# Side-chain swaps in a minibinder against CbpM

The target is chaperone modulatory protein CbpM from Pseudomonadota.

Target sequence: MKIELTEVLWIDQYQELSLADLAKLSGLSETELSELVDCDAIVPVNTNSAEWIFDAGCLVMAKTACRLRNDFELDTQGLSVALTLITQIHDLETQLHDLRAQLSGRIF

Starting binder sequence: SSIAERIRSIERQQLRRSKSLLRQLKSQTGDEEIRAEAEALLEMDDSDPEEAIRIIRRFFYRVLFGDDADQ

Structure prediction before any mutation:
Amino acid sequence: MKIELTEVLWIDQYQELSLADLAKLSGLSETELSELVDCDAIVPVNTNSAEWIFDAGCLVMAKTACRLRNDFELDTQGLSVALTLITQIHDLETQLHDLRAQLSGRIF
Amino acid sequence: SSIAERIRSIERQQLRRSKSLLRQLKSQTGDEEIRAEAEALLEMDDSDPEEAIRIIRRFFYRVLFGDDADQ
Repeated sequence: MKIELTEVLWIDQYQELSLADLAKLSGLSETELSELVDCDAIVPVNTNSAEWIFDAGCLVMAKTACRLRNDFELDTQGLSVALTLITQIHDLETQLHDLRAQLSGRIF
Repeated sequence: SSIAERIRSIERQQLRRSKSLLRQLKSQTGDEEIRAEAEALLEMDDSDPEEAIRIIRRFFYRVLFGDDADQ
């Protein structure tokens, strides 16, 4: 069994993506992505820089946005609302996971 | 409040957010089959929030993270 060098480099490649990179990889336009960043639906990893830098998590969200636009015909405002709700649902799921772990670790 | 009470509170909150996303997808989709499925999920019995969330999450996973094909 060989370790794939490309897979390691691929993971590293997606840790510092430009806006143009994100657009190419996700299928959204730079304009659409900029609007999603401005409304906090996609959050760059750097908040104090003149140039946005994105990570793999941002790429997953941008691909999800592209899927939503294509399959549900959402405009950018609709994408922003949907992505925000998805993030909120995920955050609540994480909280539930943590609380359920606490409950199972307690003796009644 | 107990951990169990906190869990139930968060489950209800998650159900509300999930239904909000369902309503948005239903209202904005051009796909009649997806619209009908979202409507059915909104009308289903949700007296058990954990079960309702599980069913809705399966739908989201398929339509948001699945392939173009339904496998």

All structures and binding outcomes here are computed predictions, not measurements.

## Step 1

Swapping the binder's Ile3→His + Arg6→Tyr + Ile10→Phe + Leu64→Phe makes predicted affinity fall sharply. In the starting design, binder positions 3, 6 and 10 line helix 1 against target Leu92, Leu96, Leu99 and Leu103, while Leu64 in helix 3 meets target Leu68 and Ile86. The variant cannot be placed reliably on the target. The rings may crowd these surfaces, but none can be blamed individually.

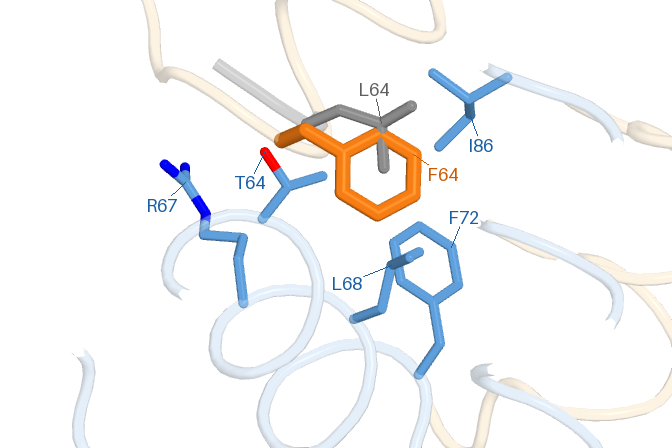
Leu64→Phe, laid onto the earlier pose near target Leu68 and Ile86, with the old side chain gray, the new one orange and target residues blue. The close-ups each come from a single predicted structure, whose polar contacts are dashed; the text goes by what most predictions agree on, which may be fewer bonds.

## Step 2

With Arg17→Trp + Thr29→Phe + Val63→Trp, the binder underperforms the starting design badly in silico. Trp17 gives up arginine's hydrogen bond to target Gln88. Phe29 still meets target Phe72, but Trp63 leaves that ring and only grazes target Asp71. Binder Ser20 and Gln24 also lose contacts, suggesting that the added bulk disturbs how helix 1 sits.

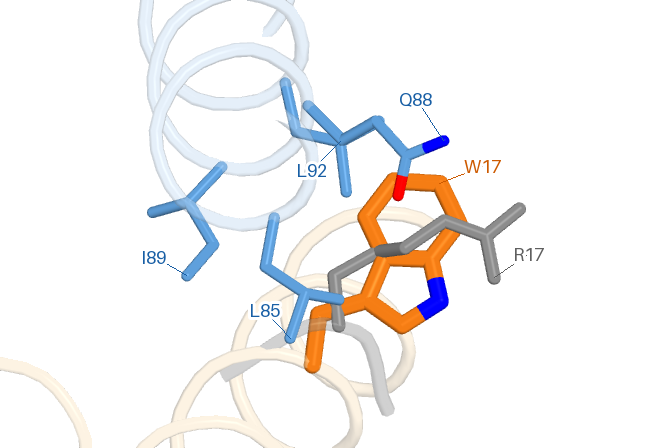
Arg17→Trp beside target Leu85, Gln88, Ile89 and Leu92.

## Step 3

Predicted affinity rises with Ile10→Val + Ser20→Glu + Gln24→Leu + Ala38→Ile, and this becomes the best design so far. Leu24 gives up glutamine's hydrogen bonds to the target backbone but stays against target Val81 and Ala82, a nonpolar patch that plausibly suits leucine. Val10 keeps target Leu92 and Leu96, Glu20 keeps target Leu85, and Ile38 makes no lasting contact. All four swaps carry forward and share the credit.

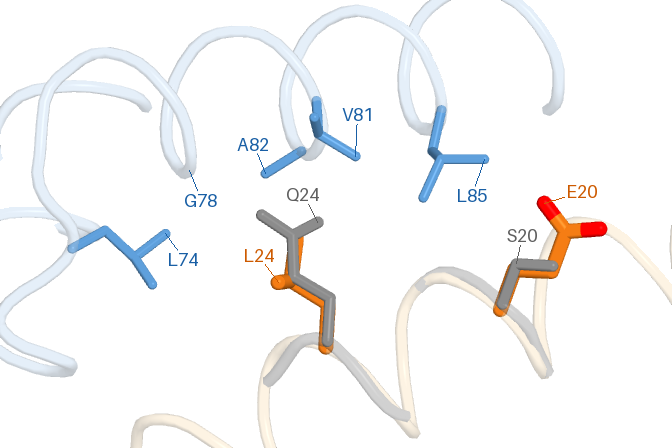
Gln24→Leu and Ser20→Glu near target Val81, Ala82 and Leu85.

## Step 4

Arg17→Phe + Gln28→Asp + Ile34→Leu + Asp67→Asn leaves predicted affinity about level, so the step 3 design stays. Phe17 loses the hydrogen bond to target Gln88 but spreads onto target Leu85 and Leu92, perhaps an even trade. Asp28 and Leu34 keep their respective target partners, Leu74 and Phe72. Binder position 67 has no stable contact either way.

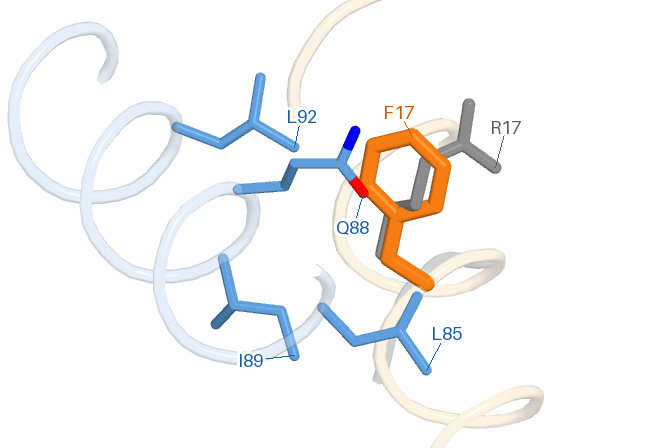
Arg17→Phe among target Leu85, Gln88, Ile89 and Leu92.

## Step 5

The variant Glu20→Ala + Leu21→Val + Leu25→Val matches the best design so far in silico and is not kept. Binder Leu21 reached target Ala82, Leu85, Ile86 and Ile89, whereas the shorter valine retains only Leu85. Ala20 and Val25 hold their previous contacts. New contacts from binder Gln14 to target Ile89 may help offset the loss.

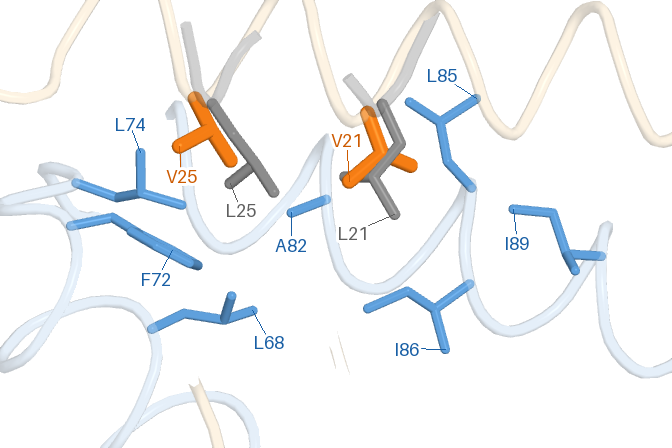
Leu21→Val and Leu25→Val facing target Phe72, Ala82, Leu85 and Ile86.

## Step 6

After Ile7→Trp + Glu11→Val + Thr29→Leu + Asp67→Trp, predicted affinity falls steeply and the swaps are discarded. No dependable bound arrangement emerges. Binder Ile7 lay against target Leu99, Arg100 and Leu103, where tryptophan may be too large. Valine also cannot reproduce Glu11's salt bridge to target Arg100. As in step 2, binder Thr29 is replaced by a larger nonpolar residue, another possible cause.

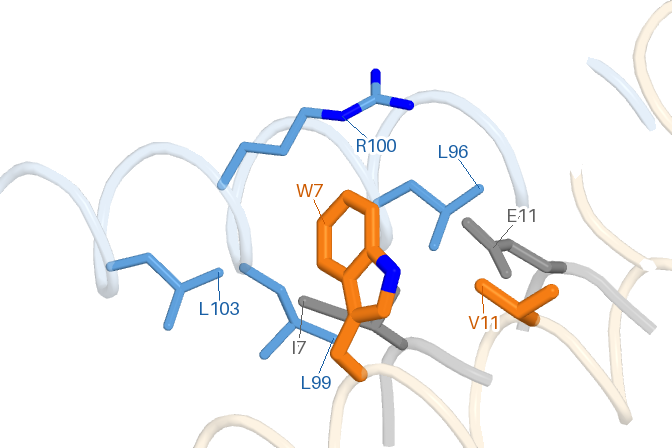
Ile7→Trp and Glu11→Val with target Leu96, Leu99, Arg100 and Leu103.

## Step 7

Leu25→Ser + Tyr61→Phe + Leu64→Ile underperforms by a wide margin in silico and is dropped. Ser25 still touches target Phe72, though a small polar side chain offers the ring little nonpolar cover. Ile64 keeps target Leu68 but shifts from target Ile86 toward Arg67 and Phe72. Binder position 61 makes no persistent target contact. Either the serine or the isoleucine's different branching could be responsible.

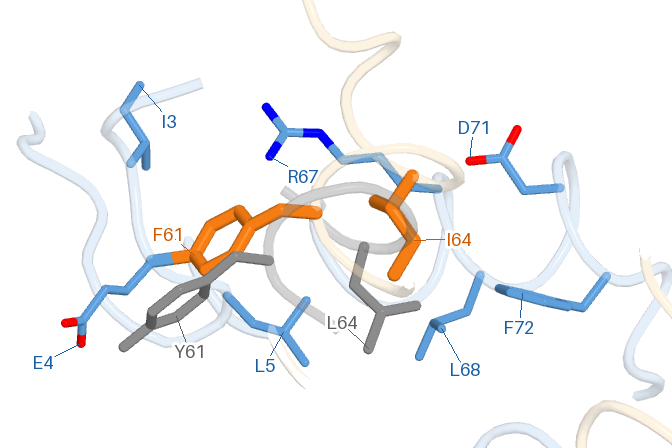
Leu64→Ile and Tyr61→Phe with target Arg67, Leu68, Asp71 and Phe72.

## Step 8

Leu25→Met + Gly30→Ser + Ile34→Lys outperforms the step 3 design in silico and carries forward as the best design so far. Flexible Met25 keeps target Phe72 and also reaches target Leu68. Ser30, in the loop after helix 1, hydrogen-bonds to target Glu73 where glycine had no regular partner. Lys34 in helix 2 stays against target Phe72 and adds a hydrogen bond to the backbone of target Asp71.

Binder Gln28 and Thr29 also gain hydrogen bonds, to the target backbone at Asp75 and Phe72 respectively. Together, the swaps seem to cover the exposed ring while pairing the polar groups around it.

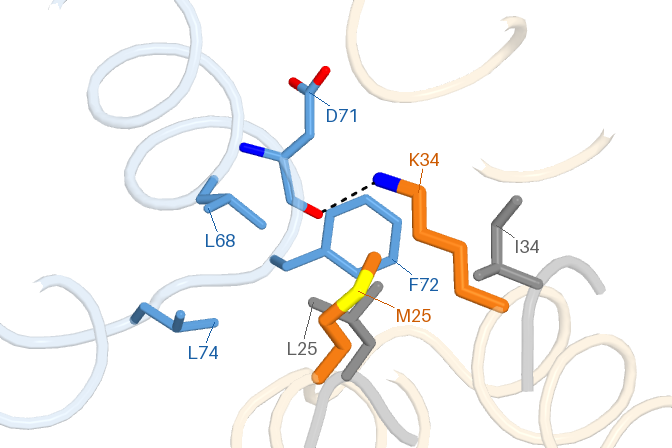
Leu25→Met and Ile34→Lys around target Leu68, Asp71 and Phe72.

## Step 9

Predicted affinity hardly moves with Arg17→Asp + Ser18→Leu + Arg57→Lys, and the step 8 design stays. Asp17 loses the hydrogen bond to target Gln88, while Leu18 rests against target Ile89, which serine only brushed. Lys57 preserves the salt bridge to target Glu93. The bond to Gln88 again appears dispensable.

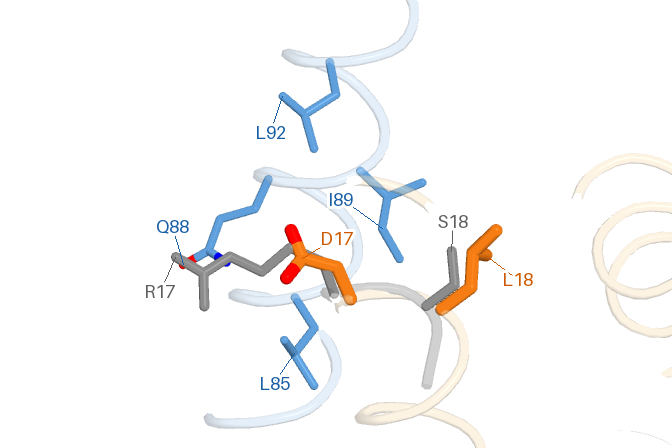
Arg17→Asp and Ser18→Leu near target Gln88 and Ile89.

## Step 10

Gln14→Ile + Arg17→Leu + Glu20→Gln + Val63→Ala performs on a par with the best design so far in silico, so it is set aside. Ile14 exchanges a hydrogen bond to target Glu93 for nonpolar contact extending to target Leu96. Leu17 likewise touches target Gln88 without bonding to it. Gln20 keeps target Leu85, and Ala63 keeps both target Phe72 and a backbone hydrogen bond to target Arg67.

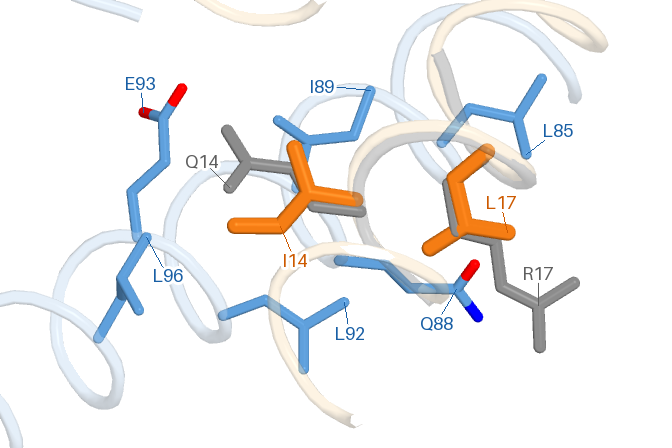
Gln14→Ile and Arg17→Leu beside target Gln88, Leu92, Glu93 and Leu96.

## Step 11

A large fall in predicted affinity follows Ser18→Arg + Leu21→Arg + Leu24→Phe + Ser30→Ile, and none of these is kept. The variant's position on the target is uncertain, so only the old contacts offer clues. Arg21 would put a charge among nonpolar target Ala82, Leu85 and Ile86. Phe24 may crowd target Gly78 and Val81, and Ile30 lacks the hydroxyl that serine could offer target Glu73.

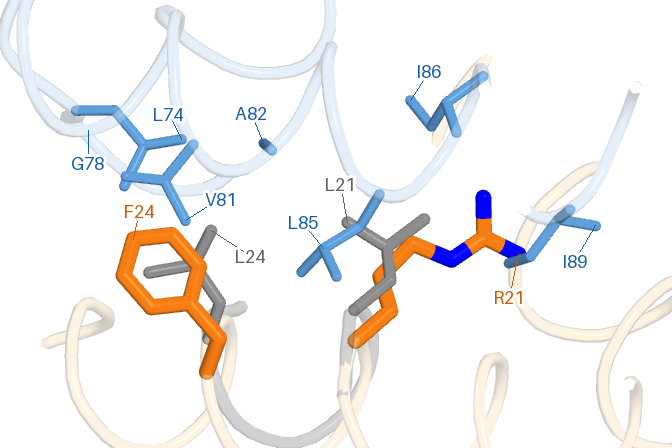
Leu24→Phe and Leu21→Arg with target Gly78, Val81, Ala82, Leu85 and Ile86.

## Step 12

With Gln28→Met + Phe65→Ala + Asp67→Asn, predicted affinity is essentially unchanged, and the step 8 design remains. Met28 stays against target Leu74 but loses the hydrogen bond to the backbone of target Asp75. Ala65 gives up target Thr64 and, like binder Asn67, only skims target Arg67. Neither lost contact seems essential.

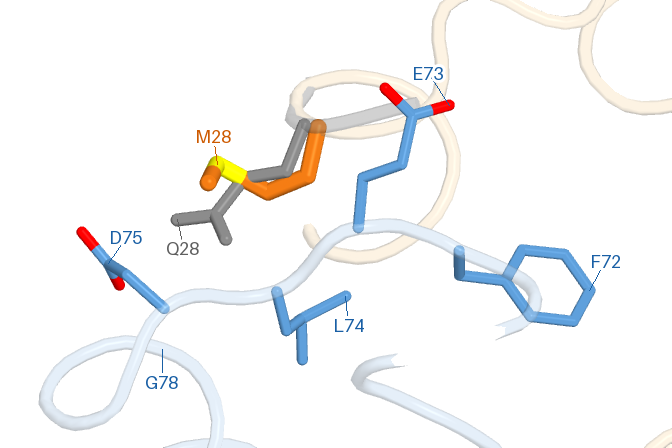
Gln28→Met beside target Leu74 and Asp75.

## Step 13

Gln14→Lys + Leu24→Phe + Lys34→Ala underperforms in silico and is not carried forward. Lys14 forms a salt bridge with target Glu93, and Phe24 keeps leucine's partners. Ala34, however, loses the bond to target Asp71 and nearly leaves target Phe72. Binder Met25 slips off target Leu68, and binder Gln28 and Thr29 lose their bonds to the target backbone. Much of the step 8 network is undone, perhaps through the short alanine, the bulky Phe24 or both.

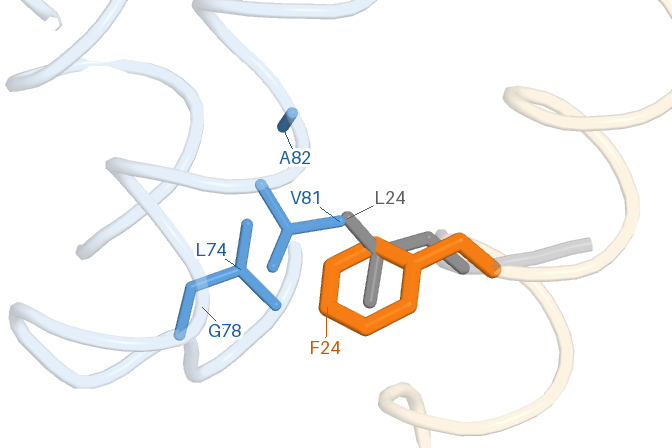
Leu24→Phe against target Leu74, Gly78, Val81 and Ala82.

## Step 14

For Ile3→Leu + Gln28→Tyr + Lys34→Tyr, predicted affinity holds roughly steady, so the swaps are not adopted. Leu3 adds target Leu99 and Gln102, while Tyr28 lies along target Glu73, Leu74, Asp75 and Gly78 and hydrogen-bonds to Asp75. Tyr34 still covers target Phe72 but loses the bond to target Asp71. Binder Leu24 and Ile38 also shed contacts, which may cancel the gains.

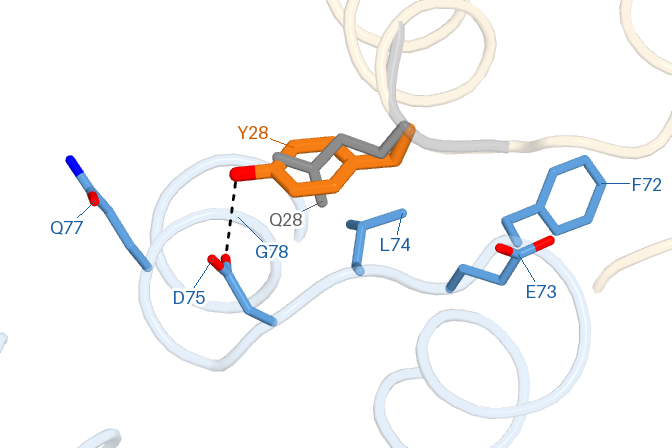
Gln28→Tyr along target Glu73, Leu74, Asp75 and Gly78.

## Step 15

Arg6→Gln + Gln14→Ile + Phe60→Leu + Asp67→Glu ties with the best design so far in silico, which stays in place. Gln6 keeps target Leu99, and Ile14 repeats its trade of the bond to target Glu93 for contact with target Leu96. Leu60 loses only a glancing touch on target Ile89, and Glu67 finds no regular partner. Binder position 14 appears to accept either glutamine or isoleucine.

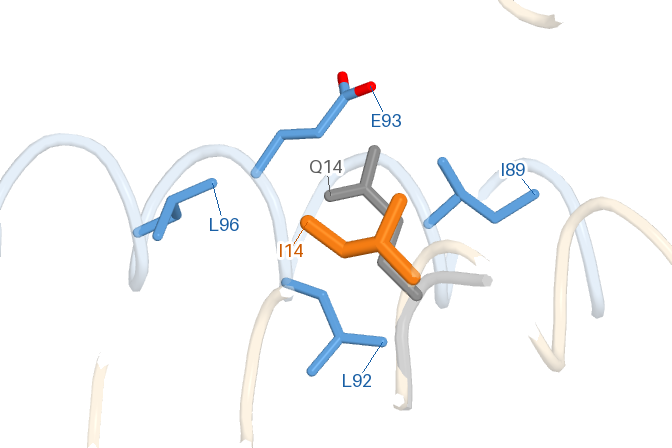
Gln14→Ile near target Leu92, Glu93 and Leu96.

## Step 16

No clear change in predicted affinity comes from Arg17→Gln + Leu24→Ile + Phe60→Leu, and the variant is left behind. Gln17 preserves the hydrogen bond to target Gln88 and adds target Leu85. Ile24 retains target Leu74 and Val81 but loses Gly78 and Ala82, while Leu60 again sits clear of the target. A similarly sized aliphatic residue seems tolerated at binder position 24.

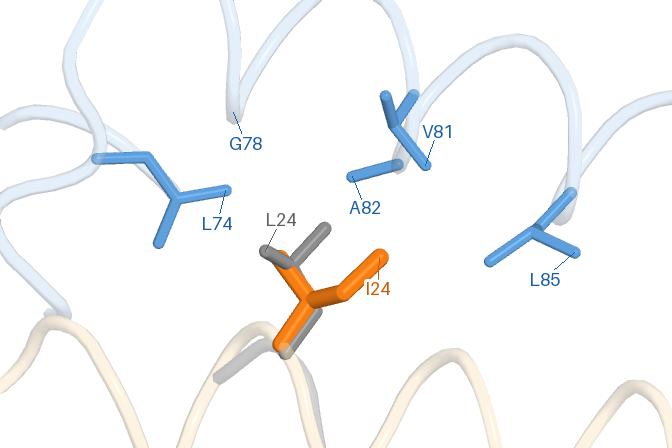
Leu24→Ile facing target Leu74, Gly78, Val81 and Ala82.

## Step 17

Ile7→Val + Arg17→Lys + Leu21→Phe neither outperforms nor underperforms in silico, so the step 8 design stays. Val7 keeps target Leu99 but no longer reaches target Arg100 or Leu103. Lys17 maintains the bond to target Gln88, and Phe21 adds target Leu68 to leucine's contacts. Binder position 21 thus appears to accommodate nonpolar residues from valine to phenylalanine.

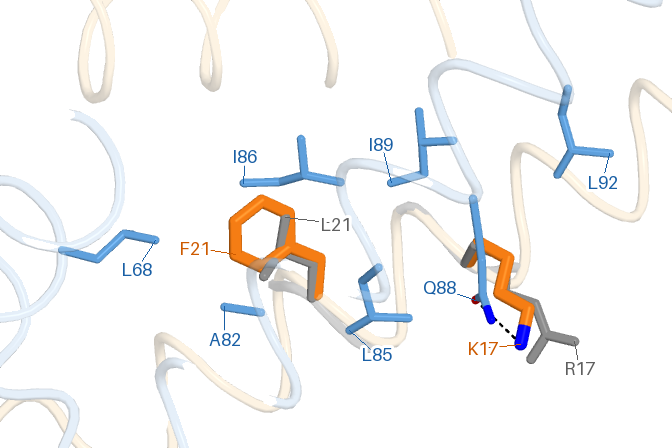
Leu21→Phe and Arg17→Lys with target Leu68, Leu85, Ile86 and Gln88.

## The overall best design

The step 8 design is best overall, with a confidently modelled interface and predicted affinity far above the start. It carries Ile10→Val + Ser20→Glu + Gln24→Leu + Leu25→Met + Gly30→Ser + Ile34→Lys + Ala38→Ile.

Final binder sequence: SSIAERIRSVERQQLRRSKELLRLMKSQTSDEEKRAEIEALLEMDDSDPEEAIRIIRRFFYRVLFGDDADQ

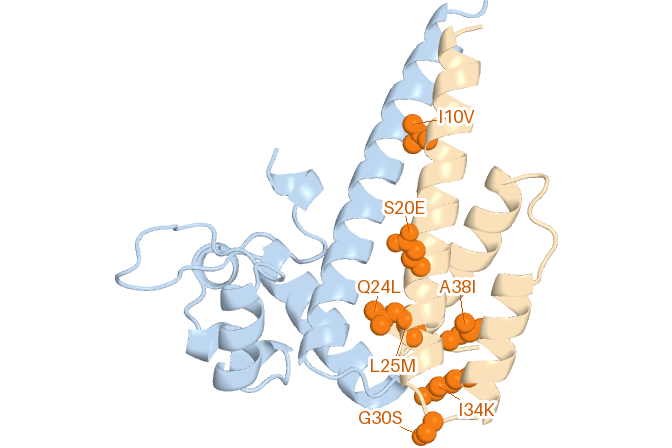
The whole final complex, with the target pale blue, the binder pale orange and side chains that differ from the start as orange spheres.

## What this target wants

The predictions favor a binder helix that follows the target's nonpolar stripe from Val81 to Leu103. Moderate aliphatic side chains suit binder positions 7, 10 and 24, and position 21 suits a nonpolar one of varying size. Salt bridges flank this stripe, from binder Glu11 and Glu50 to target Arg100 and from binder position 57 to target Glu93. Binder positions 17, 20 and 28 accept varied chemistry.

Around target Leu68 and Phe72, the predictions favor cover from binder Met25, Ile38, Leu64 and a small residue at 63. They also favor hydrogen bonds to the target's Asp71–Asp75 stretch, supplied by binder Gln28, Thr29, Ser30 and the long side chain of Lys34.

Because swaps always came in groups, the warnings are inferences. The predictions argue against aromatic bulk at binder positions 7, 10, 24 and 63, large nonpolar residues at 29 and 30, a charge at 21, serine at 25 and alanine at 34, as well as against removing the acid at 11 or replacing Leu64.